# Substitutions in a minibinder against serine acetyltransferase

Our target is serine acetyltransferase from Bacillota.

Target sequence: MIPYQADIGEGTIIGYQGIGVVIHKRCVIGRNCHIAQNVTMGGTSDLYEVPILGDNVSVGAGANIIGAVHVGNNVKIGAGAVVIRDIPNNCIAVGVPARIIKKE

Starting binder sequence: SMIENIIIKIFAKYLGKKDLKKAISYLKKIAKDKSPKAFADNVEKIVELMEKAMKKQGISKHEQERTMREIITLIVQMLNQ

Folding the sequences together gives this model.
């Protein structure tokens, strides 16, 4: 489910026709991102803030990006990762909770 | 709540008495202080306790991550009720 209100940048691809993808209407996704299947991007019910992704972000299958989280530009989020904190630009993050394993 | 009890049952499956009390304390802090910092800080503390216990029991990394993903999903559900 990808609401029309979500701000999704030019060139961003939501793979496999968005199967299993859930994106909150207030989410922001930058340009030239790739969102795999079964990705969830959402807040918690008591927070207005929701995830914001920069440009050139790759989100692996089954990843969850939860809460008031800013993901920087040129970030790769591993399959099945659970992101609960900000990720700086040019990082690779994996695991549960997601941990930065490379800074470029 | 029913969701909170489900989470505590999962904790009890792996944690000893002292660590179970700690994990429940962290869970209650998440429910009480709903800020982004409190959510992230206390989820990480729960993960530390759970992963340490599961590792000692020889549970695979893949299964540890699957279990923690389930717990985090339940915590979000608890907050959304």
């Amino acid at each position: 489910m990808i609401p029309y209100q979500a701000d999704i940048g030019e060139g961003t691809i939501i793979g496999y026709q968005g199967i299993g993808v859930v994106i909150h209407k207030r989410c922001v996704i930058g340009r030239n991102c790739h969102i795999a299947q079964n990705v969830t991007m959402g807040g918690t019910s008591d927070l207005y803030e929701v995830p914001i992704l920069g440009d050139n972000v790759s989100v692996g299958a089954g990843a969850n990006i939860i809460g008031a989280v800013h993901v920087g530009n040129n970030v790769k989020i591993g399959a099945g990762a659970v992101v609960i904190r900000d990720i700086p630009n040019n990082c690779i993050a994996v695991g549960v909770p997601a941990r930065i394993i490379k800074k470029e | 709540s029913m969701i909170e009890n489900i989470i505590i049952k999962i904790f009890a499956k792996y944690l000893g008495k002292k660590d179970l009390k700690k994990a429940i304390s962290y869970l209650k802090k998440i429910a009480k202080d709903k800020s982004p910092k409190a959510f992230a800080d206390n989820v990480e503390k729960i993960v530390e306790l759970m992963e340490k216990a599961m590792k000692k029991q020889g549970i695979s990394k893949h299964e540890q991550e699957r279990t923690m993903r389930e717990i985090i999903t339940l915590i979000v559900q608890m907050l959304n009720q």

Every structure and outcome here is a computed prediction, and none has been measured in an experiment.

Round 1. We begin with Arg69Lys, in helix 4 of the binder, where the arginine lies against target Gly80 and Val96 and hydrogen-bonds to the backbone of that glycine. Taken on its own, Arg69Lys appears neutral for predicted binding. The lysine bonds to the backbone of target Gly62 and rests on Val82, so one arrangement probably stands in for the other. The starting design remains the current lead.

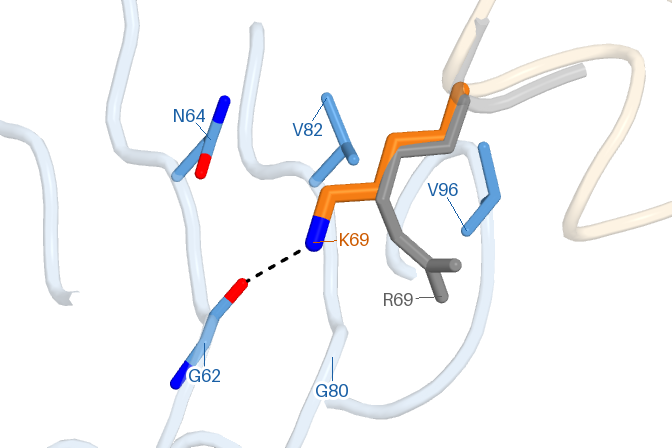
Arg69Lys, with the old side chain in gray, the new one in orange, and target residues including Gly62, Gly80 and Val82 in blue. Only one of the repeated predictions is pictured each time, with dashes for its possible hydrogen bonds; the text goes by what most predictions agree on, which may be fewer bonds.

Round 2. Asn80Tyr replaces a helix 4 asparagine that touches target Ser45 and hydrogen-bonds to its backbone. With Asn80Tyr installed, the design is expected to prove an equivalent binder. The tyrosine makes the same kinds of contact with target Gly43, while nearby binder residues change partners and Lys34 loses its salt bridge to target Asp46. Gains and losses may cancel, and we keep the asparagine.

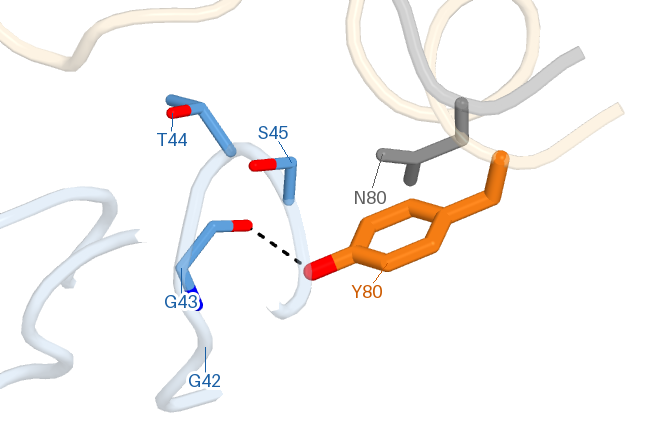
Asn80Tyr beside target Gly43, Thr44 and Ser45.

Round 3. Next door, Leu79His changes a leucine that sits on target Thr44 and hydrogen-bonds through its own backbone to Ser45. Predicted affinity after Leu79His is reduced. Histidine still reaches Thr44, but the hydrogen bond goes, as does the contact between binder Glu65 and target Val96. A polar ring may seat less well on this target loop, so the leucine stays.

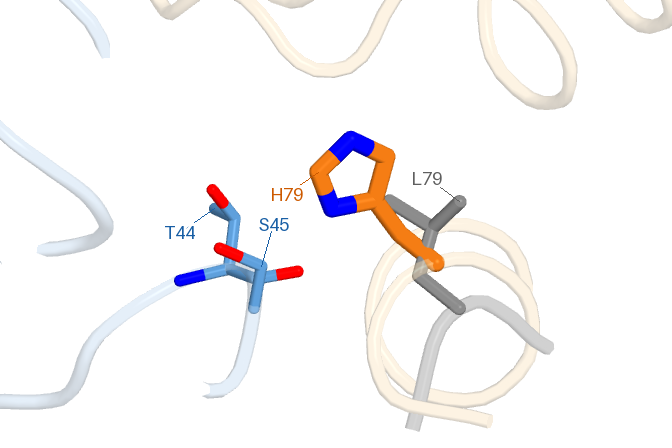
Leu79His with target Thr44 and Ser45.

Round 4. Thr73Leu alters a helix 4 residue that has no consistent contact with the target. Applied to this binder, it yields tighter predicted binding. The leucine only grazes target Asn64 and Ile66. It may add a little nonpolar cover or stabilize the helix, since leucine suits helices better than threonine does, but such faint contacts do not settle the reason. This variant becomes the current lead.

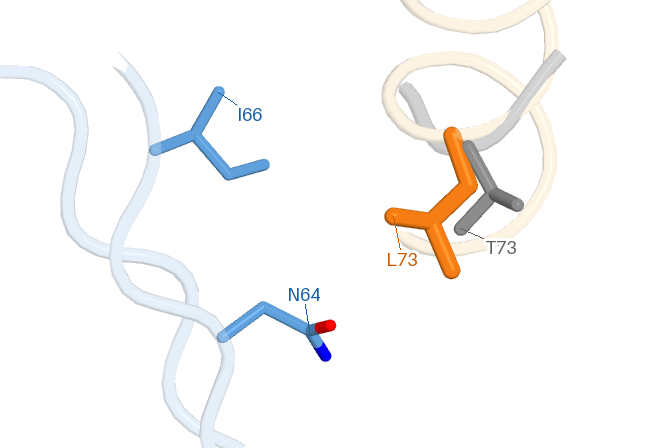
Thr73Leu with target Asn64 and Ile66.

Round 5. Now consider Pro36His/Arg69Lys. The proline, in helix 3, rests on target Leu47 and Ala68, while the arginine meets target Gly80, Val82 and Val96. For predicted binding, the pair is a probable improvement. His36 keeps the proline's partners, adds target Gly67 and Val69, and hydrogen-bonds to the backbones of Ala68 and Ile84. Binder Lys69 again bonds to target Gly62. Because Arg69Lys alone is neutral in the starting design, histidine is the likelier contributor, plausibly by satisfying backbone groups that a proline side chain cannot. Both substitutions go forward.

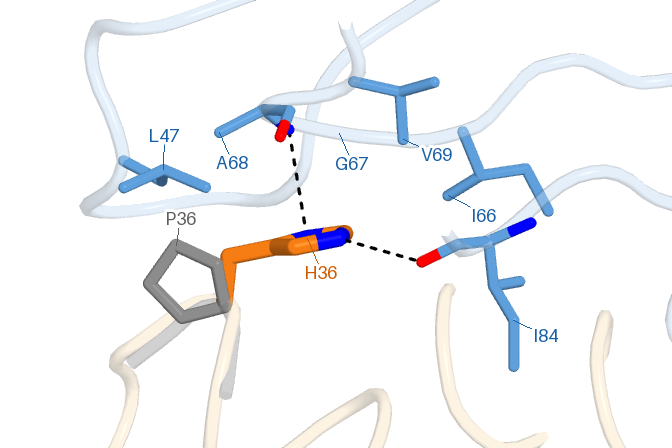
Pro36His among target Leu47, Gly67, Ala68, Val69 and Ile84.

Round 6. Glu65Lys reverses the charge of a helix 4 residue that leans on target Val96. The model says this leaves the interface about as strong as before. Lysine only brushes Val96, but binder Met68 now settles against that valine, which may compensate. The current lead keeps Glu65.

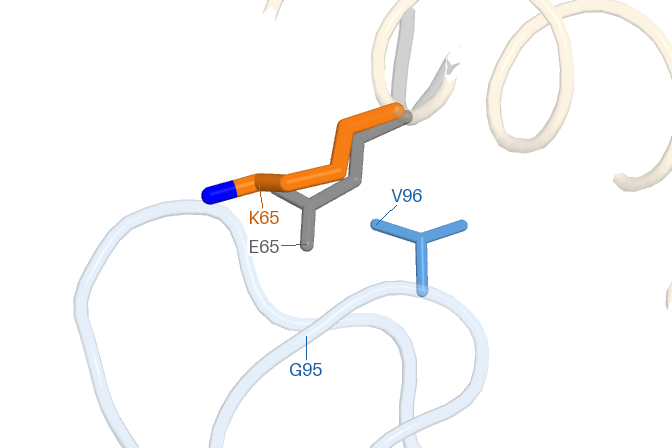
Glu65Lys near target Gly95 and Val96.

Round 7. Glu44Asp/Val47Ala shortens two side chains in helix 3: a glutamate that forms a salt bridge with target Arg85, and a valine that touches target Pro97. Taken together, they appear to favor binding in the prediction. Both contacts survive, while binder Ala40 gains a backbone hydrogen bond to Arg85 and binder Ile72 reaches Pro97. Smaller side chains may let the helices sit closer to the target, though we cannot divide the credit. Both join the current lead.

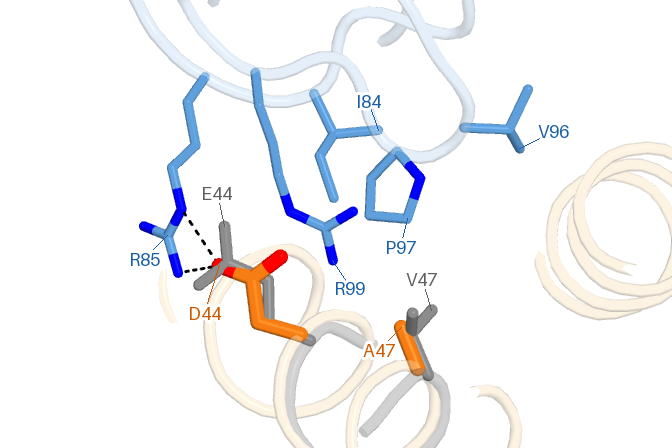
Glu44Asp/Val47Ala with target residues including Arg85 and Pro97.

Round 8. His36Gln/Glu51Gln replaces the histidine bonded to the backbones of target Ala68 and Ile84, along with a helix 3 glutamate paired with target Arg99. With both installed, the binder is predicted to match the current lead. Gln36 preserves those backbone bonds and adds one to target Ile66, while Gln51 trades the salt bridge for a bond to the backbone of target Val96. Glutamine seems able to do the histidine's job, although opposing effects could be hidden. Neither is kept.

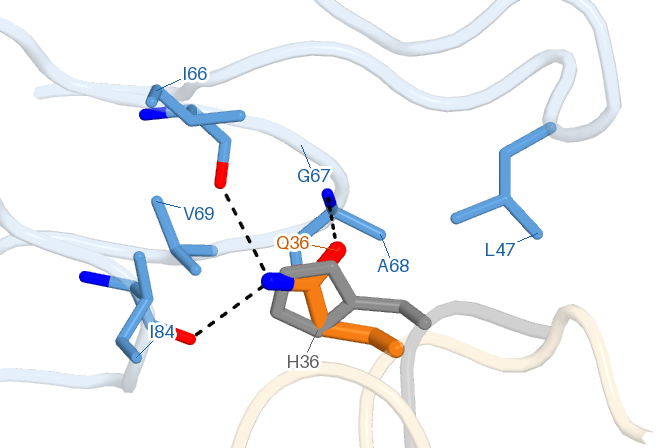
His36Gln with target Ile66, Ala68 and Ile84.

Round 9. Ala40Tyr puts a large ring in helix 3, where alanine lies against target Arg85 and bonds to it through the backbone. Computed affinity after this substitution is lower. Tyrosine touches target Ile84 and Arg85, but the backbone bond disappears. Binder His36 also loses its bond to target Ala68, and binder Lys34 its close fit against Asp46. The bulk probably displaces this stretch of the binder, and we keep alanine.

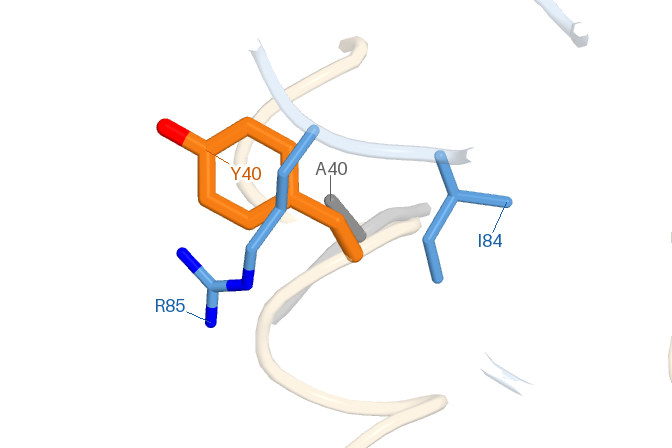
Ala40Tyr beside target Ile84 and Arg85.

Round 10. Ile72Gln changes a helix 4 isoleucine that rests on target Val82 and Pro97. Applied to the current lead, it yields a far looser binder in the prediction. Glutamine touches the same residues, so the contacts alone do not explain the drop. A likely cost is placing a polar amide against nonpolar side chains with no hydrogen bond to replace those it makes in water. Ile72 stays.

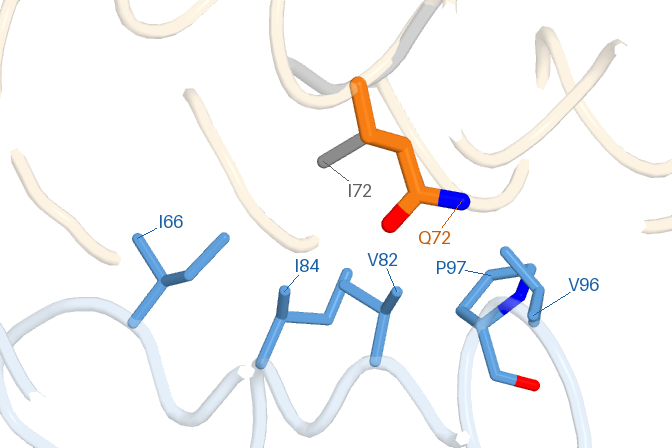
Ile72Gln with target residues including Val82 and Pro97.

Round 11. Asp41Ala/Asp44Gln removes two helix 3 charges, each forming a salt bridge with target Arg85. The prediction is a probable wash. Ala41 has no lasting target contact, Gln44 hydrogen-bonds to Arg85, and binder Ala40 loses its backbone bond to that arginine. The salt bridges may be worth little overall, perhaps because water competes for the charges. The current lead retains both aspartates.

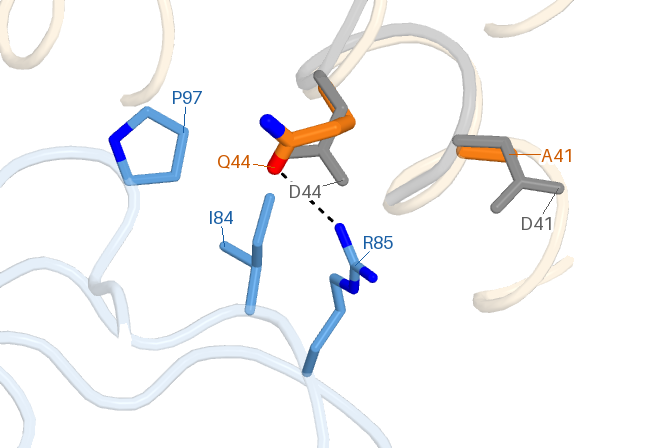
Asp41Ala/Asp44Gln with target Ile84, Arg85 and Pro97.

Round 12. His36Gln/Glu48Asp again replaces the histidine bonded to target Ala68 and Ile84, now alongside a helix 3 glutamate with no regular target partner. The model says interface strength is essentially preserved. Gln36 once more bonds to the backbones of target Ile66, Ala68 and Ile84, and Asp48 finds no partner. This supports the idea that either histidine or glutamine can serve here. We carry neither substitution forward.

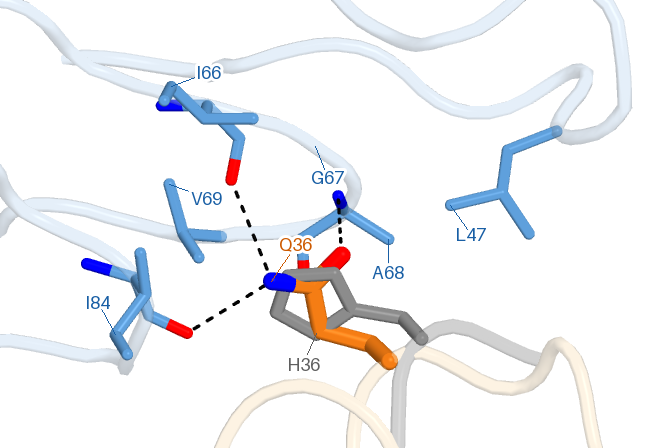
His36Gln among target Ile66, Gly67, Ala68, Val69 and Ile84.

Round 13. Ala40Ser adds a hydroxyl to the alanine that sits against target Arg85. By itself, it appears to make no difference to predicted binding. Serine keeps the backbone bond to Arg85 and also touches target Ile84. Set beside the tyrosine result, this suggests that size matters more than polarity here. Alanine remains.

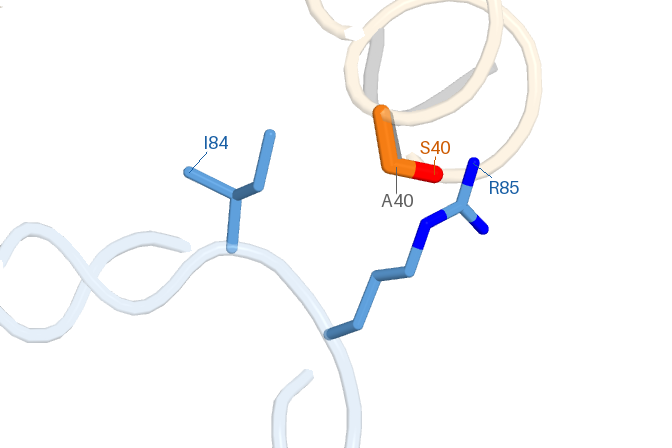
Ala40Ser beside target Ile84 and Arg85.

Round 14. Thr67Val swaps a hydroxyl for a methyl at a helix 4 position with no stable target contact. With it installed, the binder is expected to perform like the current lead. Valine does not engage the target either, which probably explains the result, and we keep threonine.

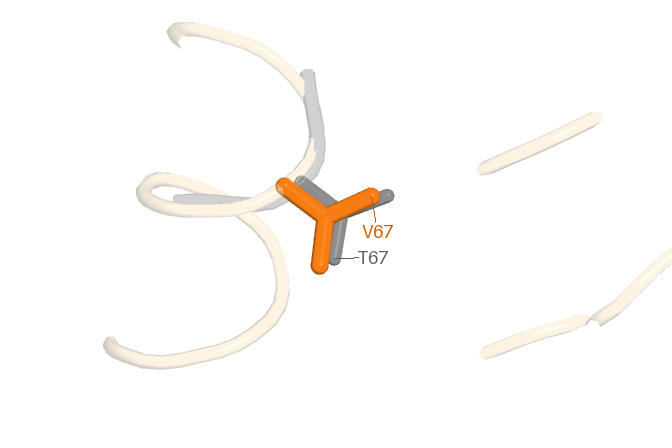
Thr67Val, with no target residue near enough to be drawn.

Round 15. Lys34Arg/Glu48Asp changes a loop lysine that lies against target Asp46 and forms a salt bridge with it, together with the unpartnered binder Glu48. Predicted affinity afterward is about the same. Arg34 keeps the salt bridge without the close packing, and Asp48 this time pairs with target Arg99. The extra bridge may be weak, or offset by the lost packing. The current lead stands.

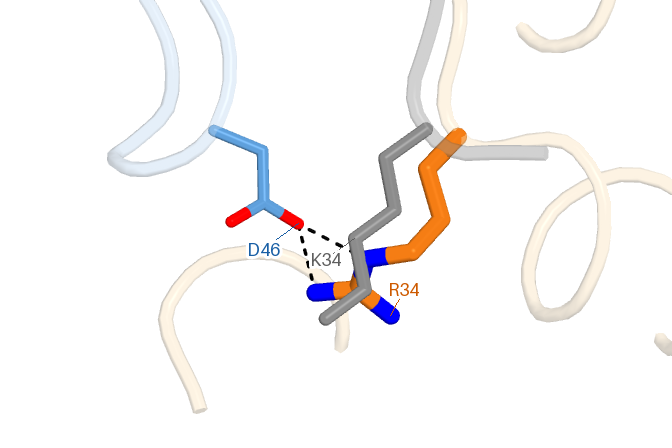
Lys34Arg with target Asp46.

Round 16. His36Asn/Ala40Gly shrinks both the histidine that spans target Leu47, Gly67, Ala68 and Ile84 and the alanine on target Arg85. Applied to this binder, the pair yields much looser predicted binding. Asn36 holds only Ala68, Gly40 keeps just its backbone bond, and binder Lys69 loses its bond to target Gly62. Asparagine may be too short to bridge the site, and glycine may loosen the helix, but neither effect is isolated. Both are set aside.

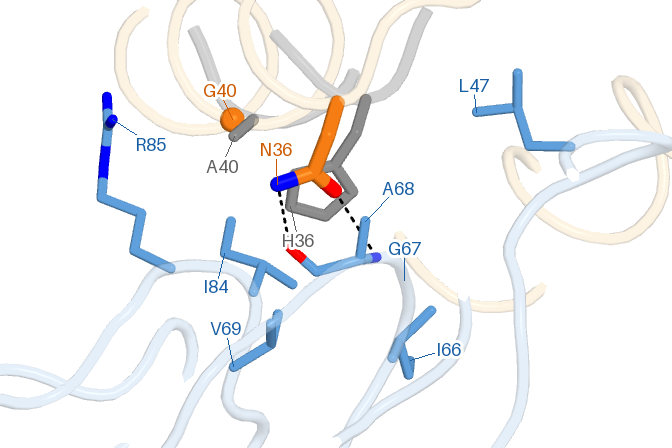
His36Asn/Ala40Gly with target Leu47, Gly67, Ala68, Ile84 and Arg85.

Round 17. Lys61Glu reverses a positive charge in helix 4 that sits near the likewise positive target Arg99. The computed result is probably a tie. The like-charge pairing disappears, but glutamate forms no dependable contact, and binder His36 slips off target Leu47. Any repulsion may be mild to begin with. Lys61 stays.

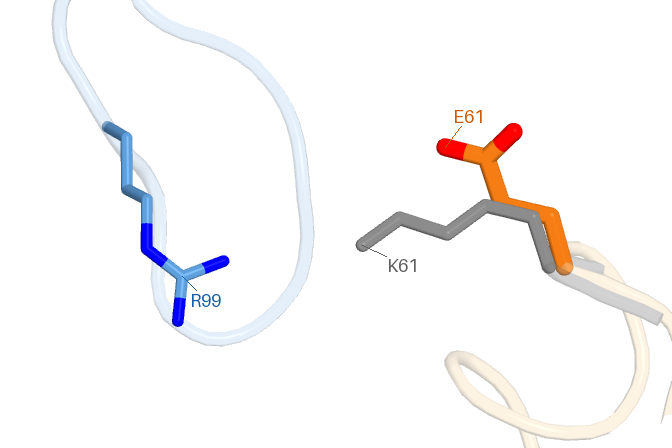
Lys61Glu with target Arg99.

Round 18. Ile72Tyr returns to the isoleucine on target Val82 and Pro97. The model says it weakens the interface. Tyrosine keeps Val82, reaches target Ile84 and hydrogen-bonds to Asn64, but leaves Pro97. Contacts shift elsewhere too: binder Phe39 moves from target Ile66 to Leu47, and binder Lys69 and Leu79 gain bonds to the target backbone. The larger ring probably forces a rearrangement that the new bonds do not repay. We keep isoleucine.

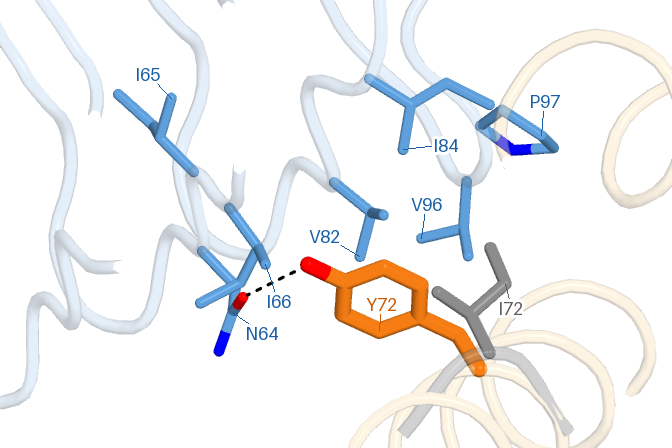
Ile72Tyr among target Asn64, Ile66, Val82, Ile84 and Pro97.

The best design overall is the current lead from round 7, Pro36His/Glu44Asp/Val47Ala/Arg69Lys/Thr73Leu. It is predicted to bind far better than the start, and its interface is modelled with confidence.

Final binder sequence: SMIENIIIKIFAKYLGKKDLKKAISYLKKIAKDKSHKAFADNVDKIAELMEKAMKKQGISKHEQERTMKEIILLIVQMLNQ

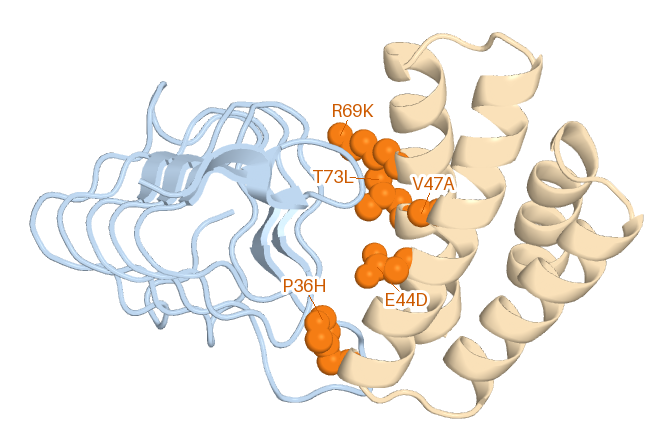
The final complex, with the target in pale blue, the binder in pale orange, and side chains that differ from the start as orange spheres.

So what does this target want? The predictions favor a nonpolar center on helices 3 and 4, with binder Ile72 against target Val82 and Pro97. Binder Phe39, Val43 and Val76 cover target Ile66 and Ile84, although no round varies them. Leucine is favored at binder position 73, and at 79 beside target Thr44.

At binder position 36, the predictions favor histidine or glutamine, which can hydrogen-bond to the backbones of both target Ala68 and Ile84. Binder position 40 suits alanine or serine, and the short Asp44 and Ala47 are favored as a pair. The surrounding charges seem more forgiving, since the variants that add, remove or reverse charge pairings change predicted binding little.

The predictions disfavor a polar amide or a bulky ring at binder position 72, tyrosine at 40, histidine at 79, and asparagine at 36 combined with glycine at 40. On this surface, extra hydrogen bonds are not expected to rescue a side chain that fits poorly.